Engineer: The target is a secretion system C-terminal sorting domain-containing protein from the FCB group.

Target sequence: MPVNYPVIQAYPNPFNPTTVISFELPVSSLVNLAVYDVSGRLISTVVNGWRDAGVHEVTFDGSGLVSGIYIYQLDIGSHSASGKMVLMK

Starting minibinder sequence: GAEEYLELFEQMKRFWADDPEELLRVFLQFLIGLYEMHPDDRRVVFEFLENEEPLSFVDEILKHPEKFDEKDIKVLREIMEEFEKANR

Predicted starting complex, target first:
Amino acid sequence: MPVNYPVIQAYPNPFNPTTVISFELPVSSLVNLAVYDVSGRLISTVVNGWRDAGVHEVTFDGSGLVSGIYIYQLDIGSHSASGKMVLMK
Amino acid sequence: GAEEYLELFEQMKRFWADDPEELLRVFLQFLIGLYEMHPDDRRVVFEFLENEEPLSFVDEILKHPEKFDEKDIKVLREIMEEFEKANR
């Protein structure tokens, strides 16, 4: 299975101004989920901490941001996954 | 006007260049979103669609409508009917 295929996604996409980032952990892990703009600037750390195995859904609020492409990146130590999403205001 | 949405469309094309099927799905949702954002005055939507490249994406989606959500295709056809009427 592809690394980013259904283990992490953002829905709706495009979004205005909120979306839900969903990911699945096969084992309990220390999780960092962060959102960046296209220049690589950190916008927000959405999750930082221990999470149990299973499906997780977290809301990302783009109300204070400009329309554009944003990158979300999940890091669980030995594995990472990412995706891209469109804010259209 | 439509200029900011055309700029965003250019960014979408760059960032999804390696996944053209997903680009079409994201584009369809983008166009529907633009349509829903302007219920009282469709001129921004029509200005966006007056460009060759957005229209070519619509044509590509309609070549294989079965690859997309049926409800979304219905909305797309409605958008195009309104666009054609406005362009008379």
């Amino acid at each position: 299975m592809p690394v980013n295929y259904p283990v992490i996604q953002a829905y709706p996409n495009p979004f205005n101004p909120t979306t839900v980032i969903s990911f699945e952990l096969p084992v309990s892990s220390l999780v960092n989920l962060a959102v960046y703009d296209v220049s690589g600037r950190l916008i927000s750390t959405v999750v930082n901490g221990w999470r149990d195995a299973g499906v997780h859904e977290v809301t990302f609020d783009g109300s204070g941001l400009v329309s554009g492409i944003y990158i979300y990146q999940l890091d669980i130590g030995s594995h990472s996954a990412s995706g891209k999403m469109v804010l259209m205001k | 006007g439509a200029e900011e949405y055309l700029e965003l469309f250019e960014q979408m094309k760059r960032f999804w260049a390696d996944d053209p099927e997903e680009l079409l799905r994201v584009f369809l949702q983008f166009l529907i979103g633009l349509y829903e954002m302007h219920p009282d005055d469709r001129r921004v939507v029509f200005e966006f669609l007056e460009n060759e490249e957005p229209l070519s994406f619509v044509d590509e989606i309609l070549k294989h409508p079965e690859k997309f959500d049926e409800k979304d295709i219905k909305v797309l056809r409605e958008i195009m009917e309104e666009f054609e009427k406005a362009n008379r």

Analyst: All structures and effects on binding here are computed predictions of the interface, not measurements.

Engineer: What does M12W/F15E/W16Y do to the binder?

Analyst: The modelled interface deteriorates sharply, and the mutant cannot be placed reliably. In the starting binder's first helix, M12 rests on target V86, F15 covers target V38, I69, I71 and K84, and W16 spans target I69 and K84 through V86. A charged glutamate probably suits this largely hydrophobic surface poorly, though any of the substitutions could contribute.

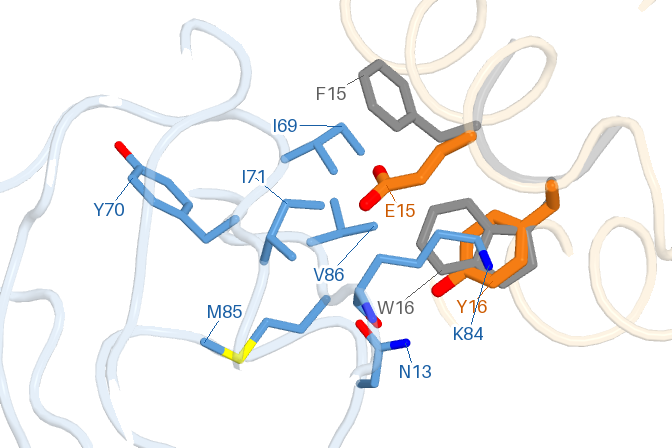
F15E and W16Y, overlaid on the earlier pose near target I69, K84 and V86, with old side chains gray, new ones orange and target residues blue. These views use one predicted model apiece and draw its polar contacts as dashes; the description keeps to bonds found in a majority of the models.

Engineer: And Q29M/L34I/K85E?

Analyst: The modelled interface improves, making this the working design. In the second helix, M29 only grazes target N13 and P14, as glutamine did, and I34 stays as marginal to target M88 as leucine was. Binder position 85, in the fifth helix, has no lasting contact either way. These contacts don't explain the gain.

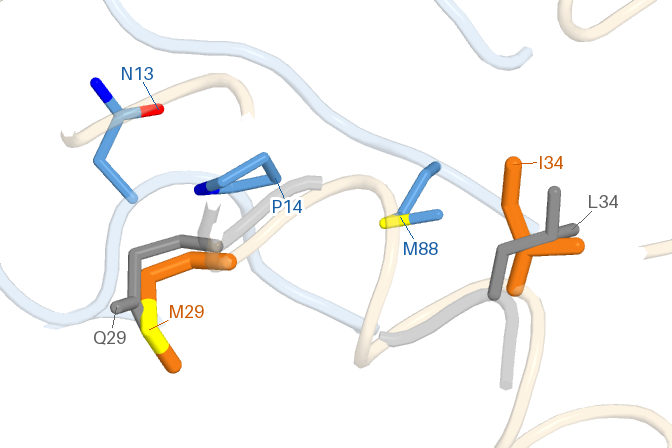
Q29M and L34I beside target N13, P14 and M88.

Engineer: What about E4K/W16F/G33L?

Analyst: The modelled interface is essentially unchanged, so the working design stays. Binder K4 gains a hydrogen bond to the target K89 backbone, L33 reaches target P14 and M88, and D18 forms a salt bridge with target K84. However, the smaller ring at binder position 16 gives up target I69 and M85, binder F15 leaves target K84, and M37 leaves target M88 and K89. Gains and losses may cancel.

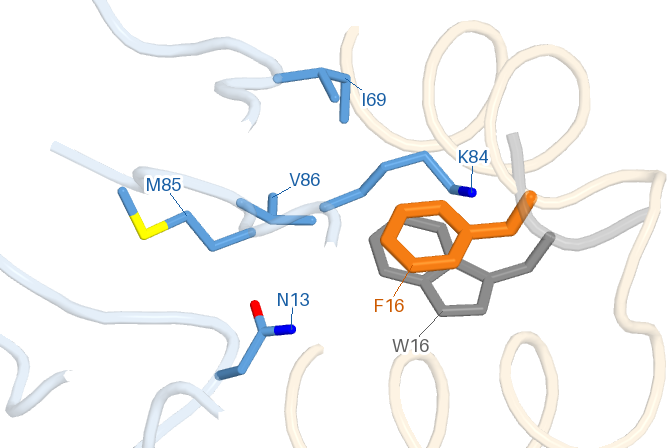
W16F with target I69, K84, M85 and V86.

Engineer: How does Y5F/F15W/I34L fare?

Analyst: It brings a large deterioration in the modelled interface, with no dependable pose. Binder Y5, which lies against target M88, loses its hydroxyl, while a bulkier ring replaces F15 over target V38, I69 and K84. Either might matter, and their effects can't be separated from that of I34L.

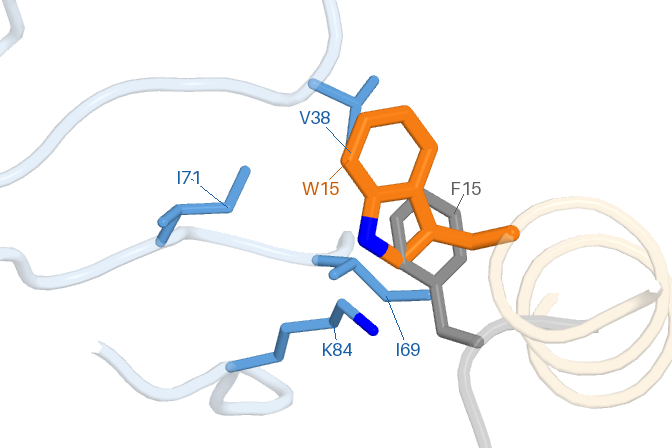
F15W with target V38, I69, I71 and K84.

Engineer: Suppose the binder carries L8Q/Q11L/M37G.

Analyst: The modelled interface deteriorates badly and the placement becomes uncertain. Binder L8 normally nestles against target G68, V86 and M88, Q11 against target I69, and M37 against target M88 and K89. Making position 8 polar and removing the side chain at 37 plausibly strips away hydrophobic contact.

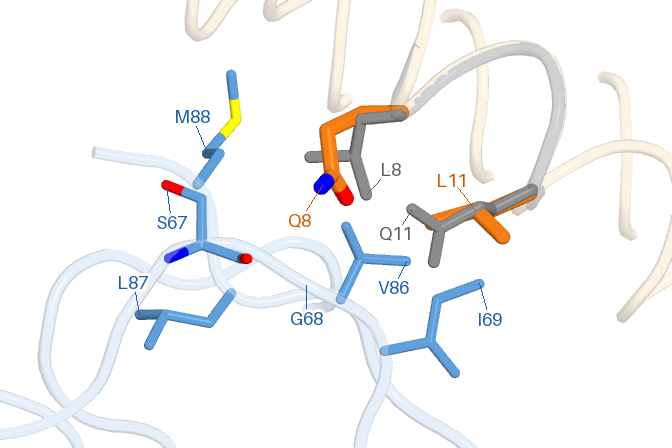
L8Q and Q11L, overlaid on the earlier pose near target G68, I69, V86 and M88.

Engineer: What happens with G33L/I34L/D72S?

Analyst: This mutant improves the modelled interface and becomes the working design. Where glycine scarcely reached target M88, binder L33 covers target P14, F15, N16 and M88. The restored L34 also settles against target M88, S72 stays out of contact, and W16 lets go of target M85. Leucine filling the space beside glycine is a plausible reason, but G33L was also in a neutral mutant, so its partners may matter.

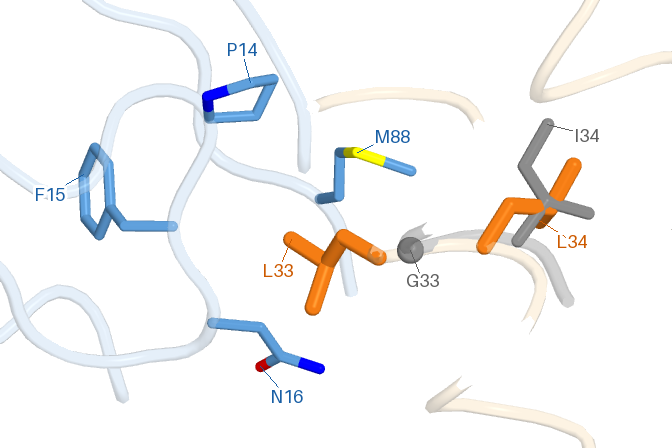
G33L and I34L with target P14, F15, N16 and M88.

Engineer: Where does Q11E/F15Y/M29N lead?

Analyst: To no appreciable change in the modelled interface, and it isn't kept. Binder Y15 retains phenylalanine's contacts with target V38, I69 and K84, suggesting room for a hydroxyl. E11 loosens against target I69, N29 hydrogen-bonds to the target N13 backbone, and W16 regains target M85.

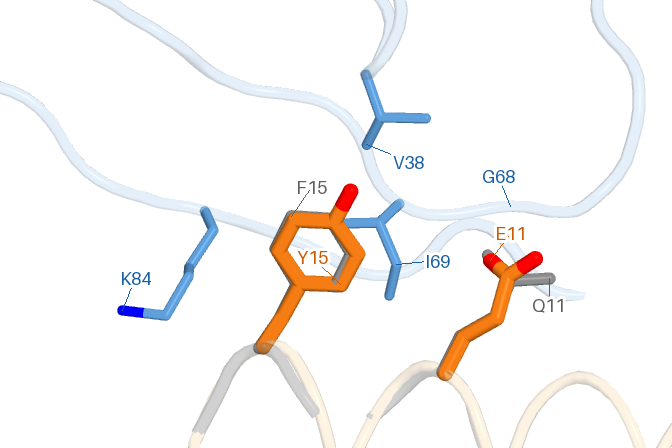
F15Y and Q11E near target V38, I69 and K84.

Engineer: And L8T/F15W/V26L?

Analyst: The modelled interface deteriorates, so the working design stands. Binder W15 actually adds target I71 and a backbone hydrogen bond to target K84. But the shorter, more polar T8 loses leucine's fit against target G68, V86 and M88, position 26 shifts from target P14 to N13, and L33 leaves target N16. Those losses may outweigh the larger ring's reach.

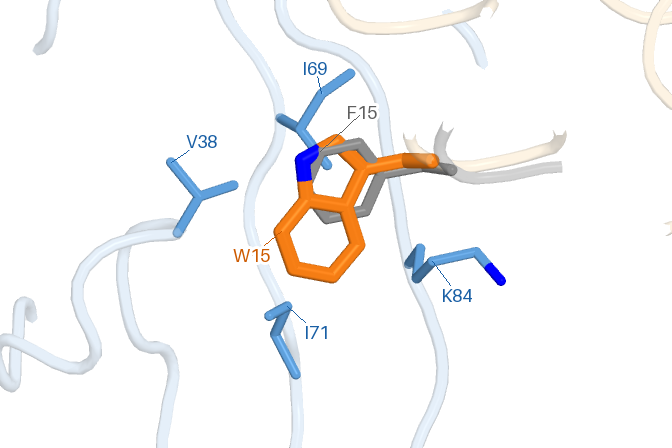
F15W beside target V38, I69, I71 and K84.

Engineer: What is predicted for E4M/F15L/L33A?

Analyst: A steep deterioration of the modelled interface. Binder M4 picks up target S67, but L15 loses target V38 despite a new backbone hydrogen bond to target K84, and A33 keeps only target M88. Binder L8 and M12 also slip off target V86. Shrinking side chains on both helices probably leaves the surface poorly filled.

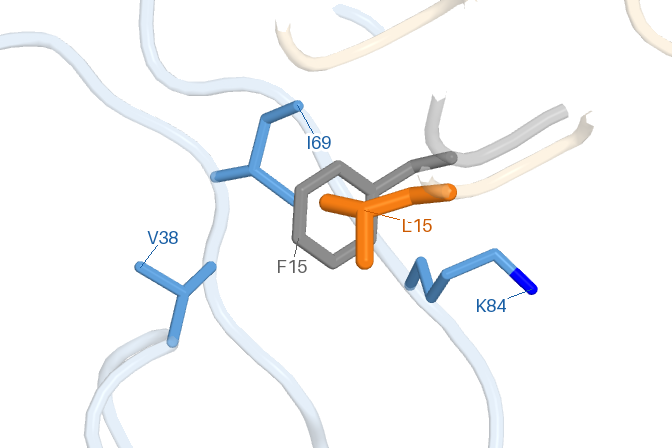
F15L with target V38, I69 and K84.

Engineer: How about L8A/Q11K/F15L?

Analyst: Here the modelled interface deteriorates greatly, leaving no trustworthy pose. Alanine is probably too short to replace binder L8 against target V86 and M88, and leucine lacks the broad face of binder F15. K11 also puts a charge by target I69, so the cause may be shared.

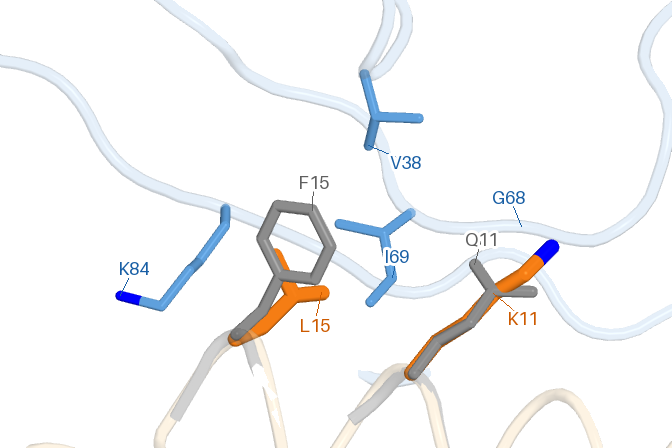
F15L and Q11K, overlaid on the earlier pose near target V38, I69 and K84.

Engineer: What comes of M12F/V26L/L33Y?

Analyst: The modelled interface deteriorates severely, with no convincing placement. Each substitution enlarges a binder side chain already touching the target: M12 at V86, V26 at P14, and L33 at the P14 to N16 loop and M88. Crowding is a reasonable guess.

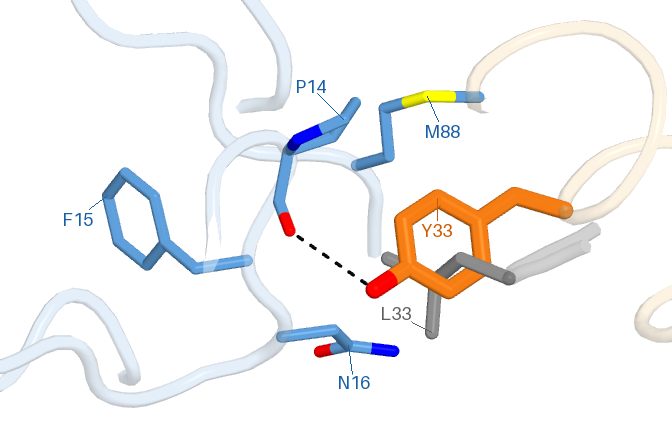
L33Y with target P14, F15, N16 and M88.

Engineer: And if it is V26I/F30V/L34Y?

Analyst: That deteriorates the modelled interface by a wide margin. Binder V30 still touches target P14 and M88, as phenylalanine did, and Y34 still meets target M88, but I26 moves from target P14 to N13. Elsewhere, binder L8 loses target M88, M12 loses target V86, and L33 loses target F15. Reshaping the second helix's face seems to unsettle both helices.

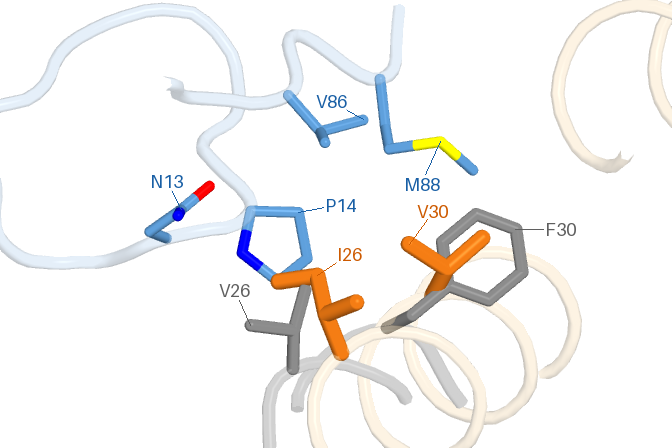
F30V and V26I near target N13, P14 and M88.

Engineer: What does Y5T/F30I/M37A give?

Analyst: A heavily deteriorated modelled interface and no reliable pose. Binder Y5, F30 and M37 all flank target M88, and Y5 also hydrogen-bonds to the target K89 backbone. Smaller side chains throughout probably leave that methionine uncovered.

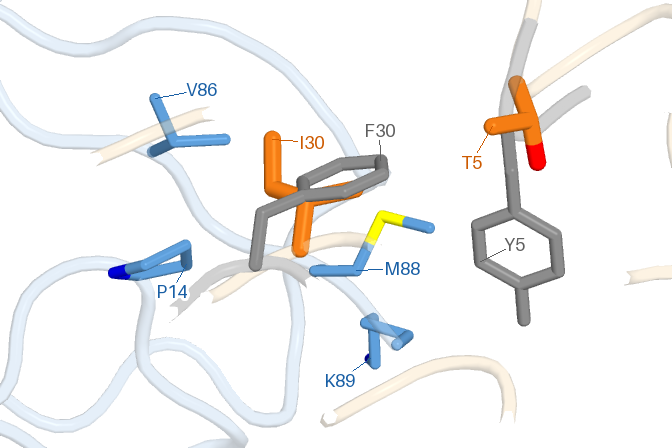
F30I and Y5T near target P14, M88 and K89.

Engineer: How does F15L/F30M/L33Y compare?

Analyst: The modelled interface deteriorates drastically. Binder Y33 hydrogen-bonds to target N16 and the M88 backbone, but abandons target P14 and F15. Binder M30 and V26 lose target P14 too, L15 loses target V38, and Y5 drops its hydrogen bond. The new polar contacts apparently can't make up for the lost hydrophobic cover.

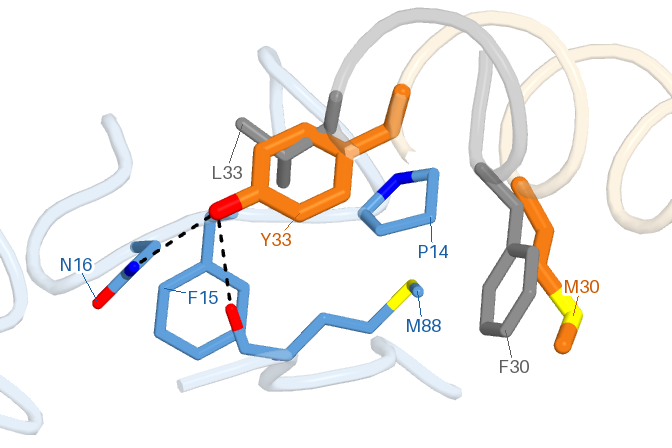
L33Y and F30M with target P14, F15, N16 and M88.

Engineer: What about L8F/Q11W/L34I?

Analyst: There is a major deterioration in the modelled interface, and the pose is unresolved. Binder L8 sits against target G68 and V86, with Q11 nearby on target I69, so large rings there may not fit. Isoleucine at binder position 34 was in an earlier working design, making it a weaker suspect.

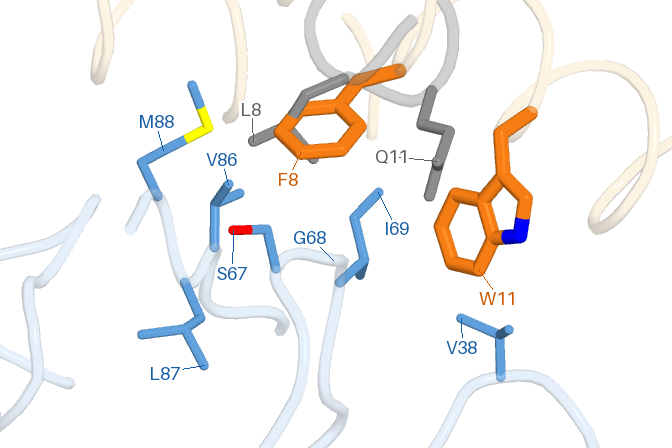
L8F and Q11W near target G68, I69, V86 and M88.

Engineer: And E4Q/Y5I/M37K?

Analyst: The modelled interface deteriorates a great deal. Binder Q4 makes no lasting contact, and I5 loses both tyrosine's contact with target M88 and its hydrogen bond to the target K89 backbone. K37 bonds to that backbone instead, yet leaves target M88. Reduced cover of that methionine may again be costly.

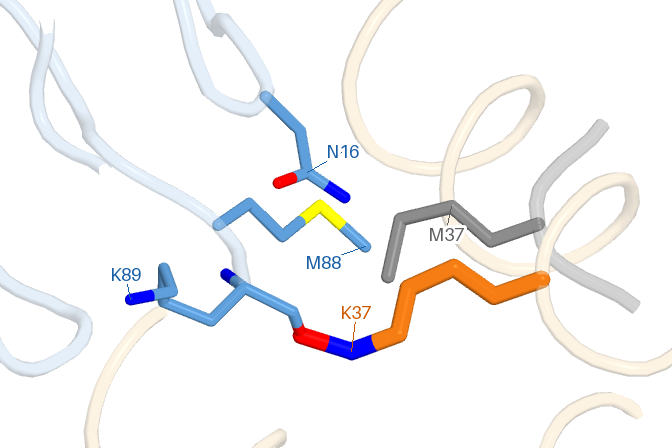
M37K with target N16, M88 and K89.

Engineer: What follows from V26F/F30L/L34S?

Analyst: A sharp deterioration of the modelled interface, without a credible placement. Binder V26 and F30 share target P14, while F30 and L34 share target M88. Redistributing that bulk and introducing a small polar serine probably spoils the fit.

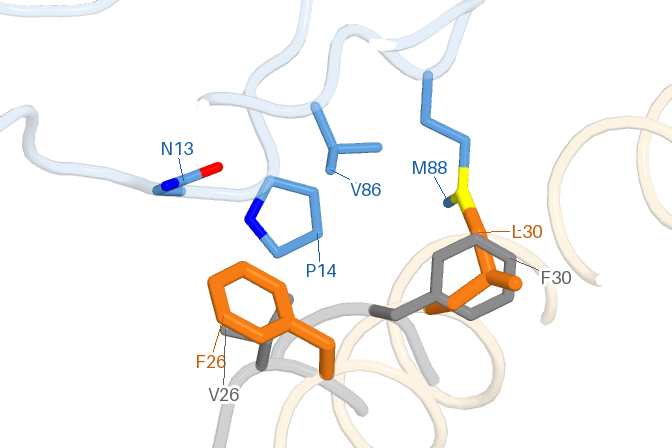
V26F and F30L near target N13, P14 and M88.

Engineer: How does W16E/F30M/L34I behave?

Analyst: Its modelled interface deteriorates severely. Binder E16 loses tryptophan's contacts with target K84 and V86 and forms no steady salt bridge to the lysine. M30 loses target P14, although I34 keeps target M88. Binder M12 also leaves target V86, and Y5 loses its hydrogen bond. Removing aromatic surface from both helices is the likely cost.

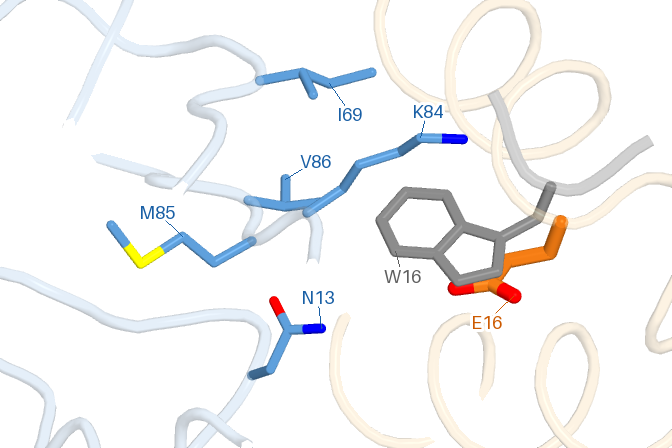
W16E with target I69, K84, M85 and V86.

Engineer: And Q11E/V26T/E85K?

Analyst: The modelled interface holds about level, and the working design is retained. Binder T26 keeps target P14, probably because threonine is shaped like valine. E11 only brushes target I69, L33 leaves target N16, and binder position 85 remains out of contact.

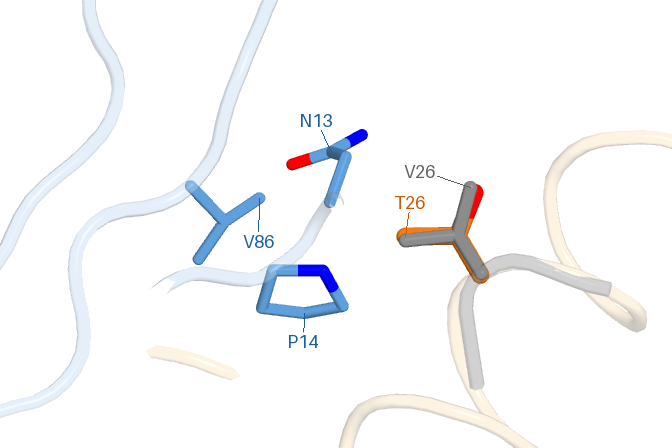
V26T with target N13, P14 and V86.

Engineer: Which design is best overall?

Analyst: The one carrying Q29M/G33L/D72S/K85E, with position 34 back at leucine. Its modelled interface is confidently predicted and greatly improved over the start.

Final sequence: GAEEYLELFEQMKRFWADDPEELLRVFLMFLILLYEMHPDDRRVVFEFLENEEPLSFVDEILKHPEKFDEKSIKVLREIMEEFEEANR

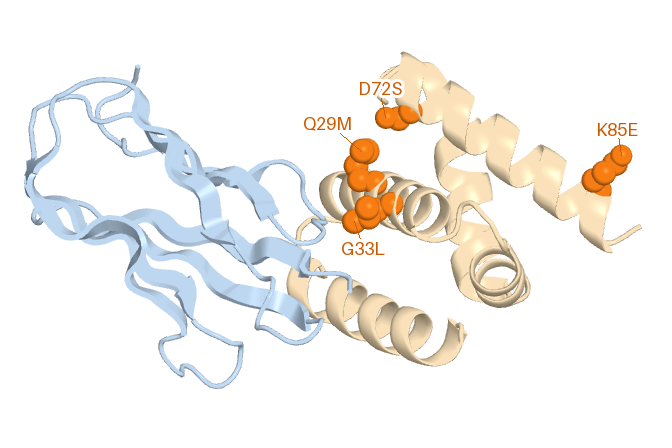
The final complex, with the target pale blue, the binder pale orange and side chains that differ from the start as orange spheres.

Engineer: What does this target want from a binder?

Analyst: The predictions favor a closely fitted hydrophobic face on two helices, though substitutions always came in groups, so individual preferences are inferences. On the binder's first helix, they favor tyrosine at 5 for target M88 and the K89 backbone, leucine at 8 and methionine at 12 against target V86, phenylalanine or tyrosine at 15 over target V38, I69 and K84, and an aromatic at 16 beside target K84 and V86.

On the second helix, they favor a small branched residue at 26 on target P14, phenylalanine at 30 and leucine at 33 bridging target P14 and M88, and leucine at 34 and methionine at 37 around target M88. Binder positions 11 and 29 appear to tolerate polar side chains. The predictions disfavor charge at binder positions 15 and 16, shrinking the hydrophobic anchors, large rings at 8, 12, 26, 33 or 34, and trading hydrophobic cover for hydrogen bonds.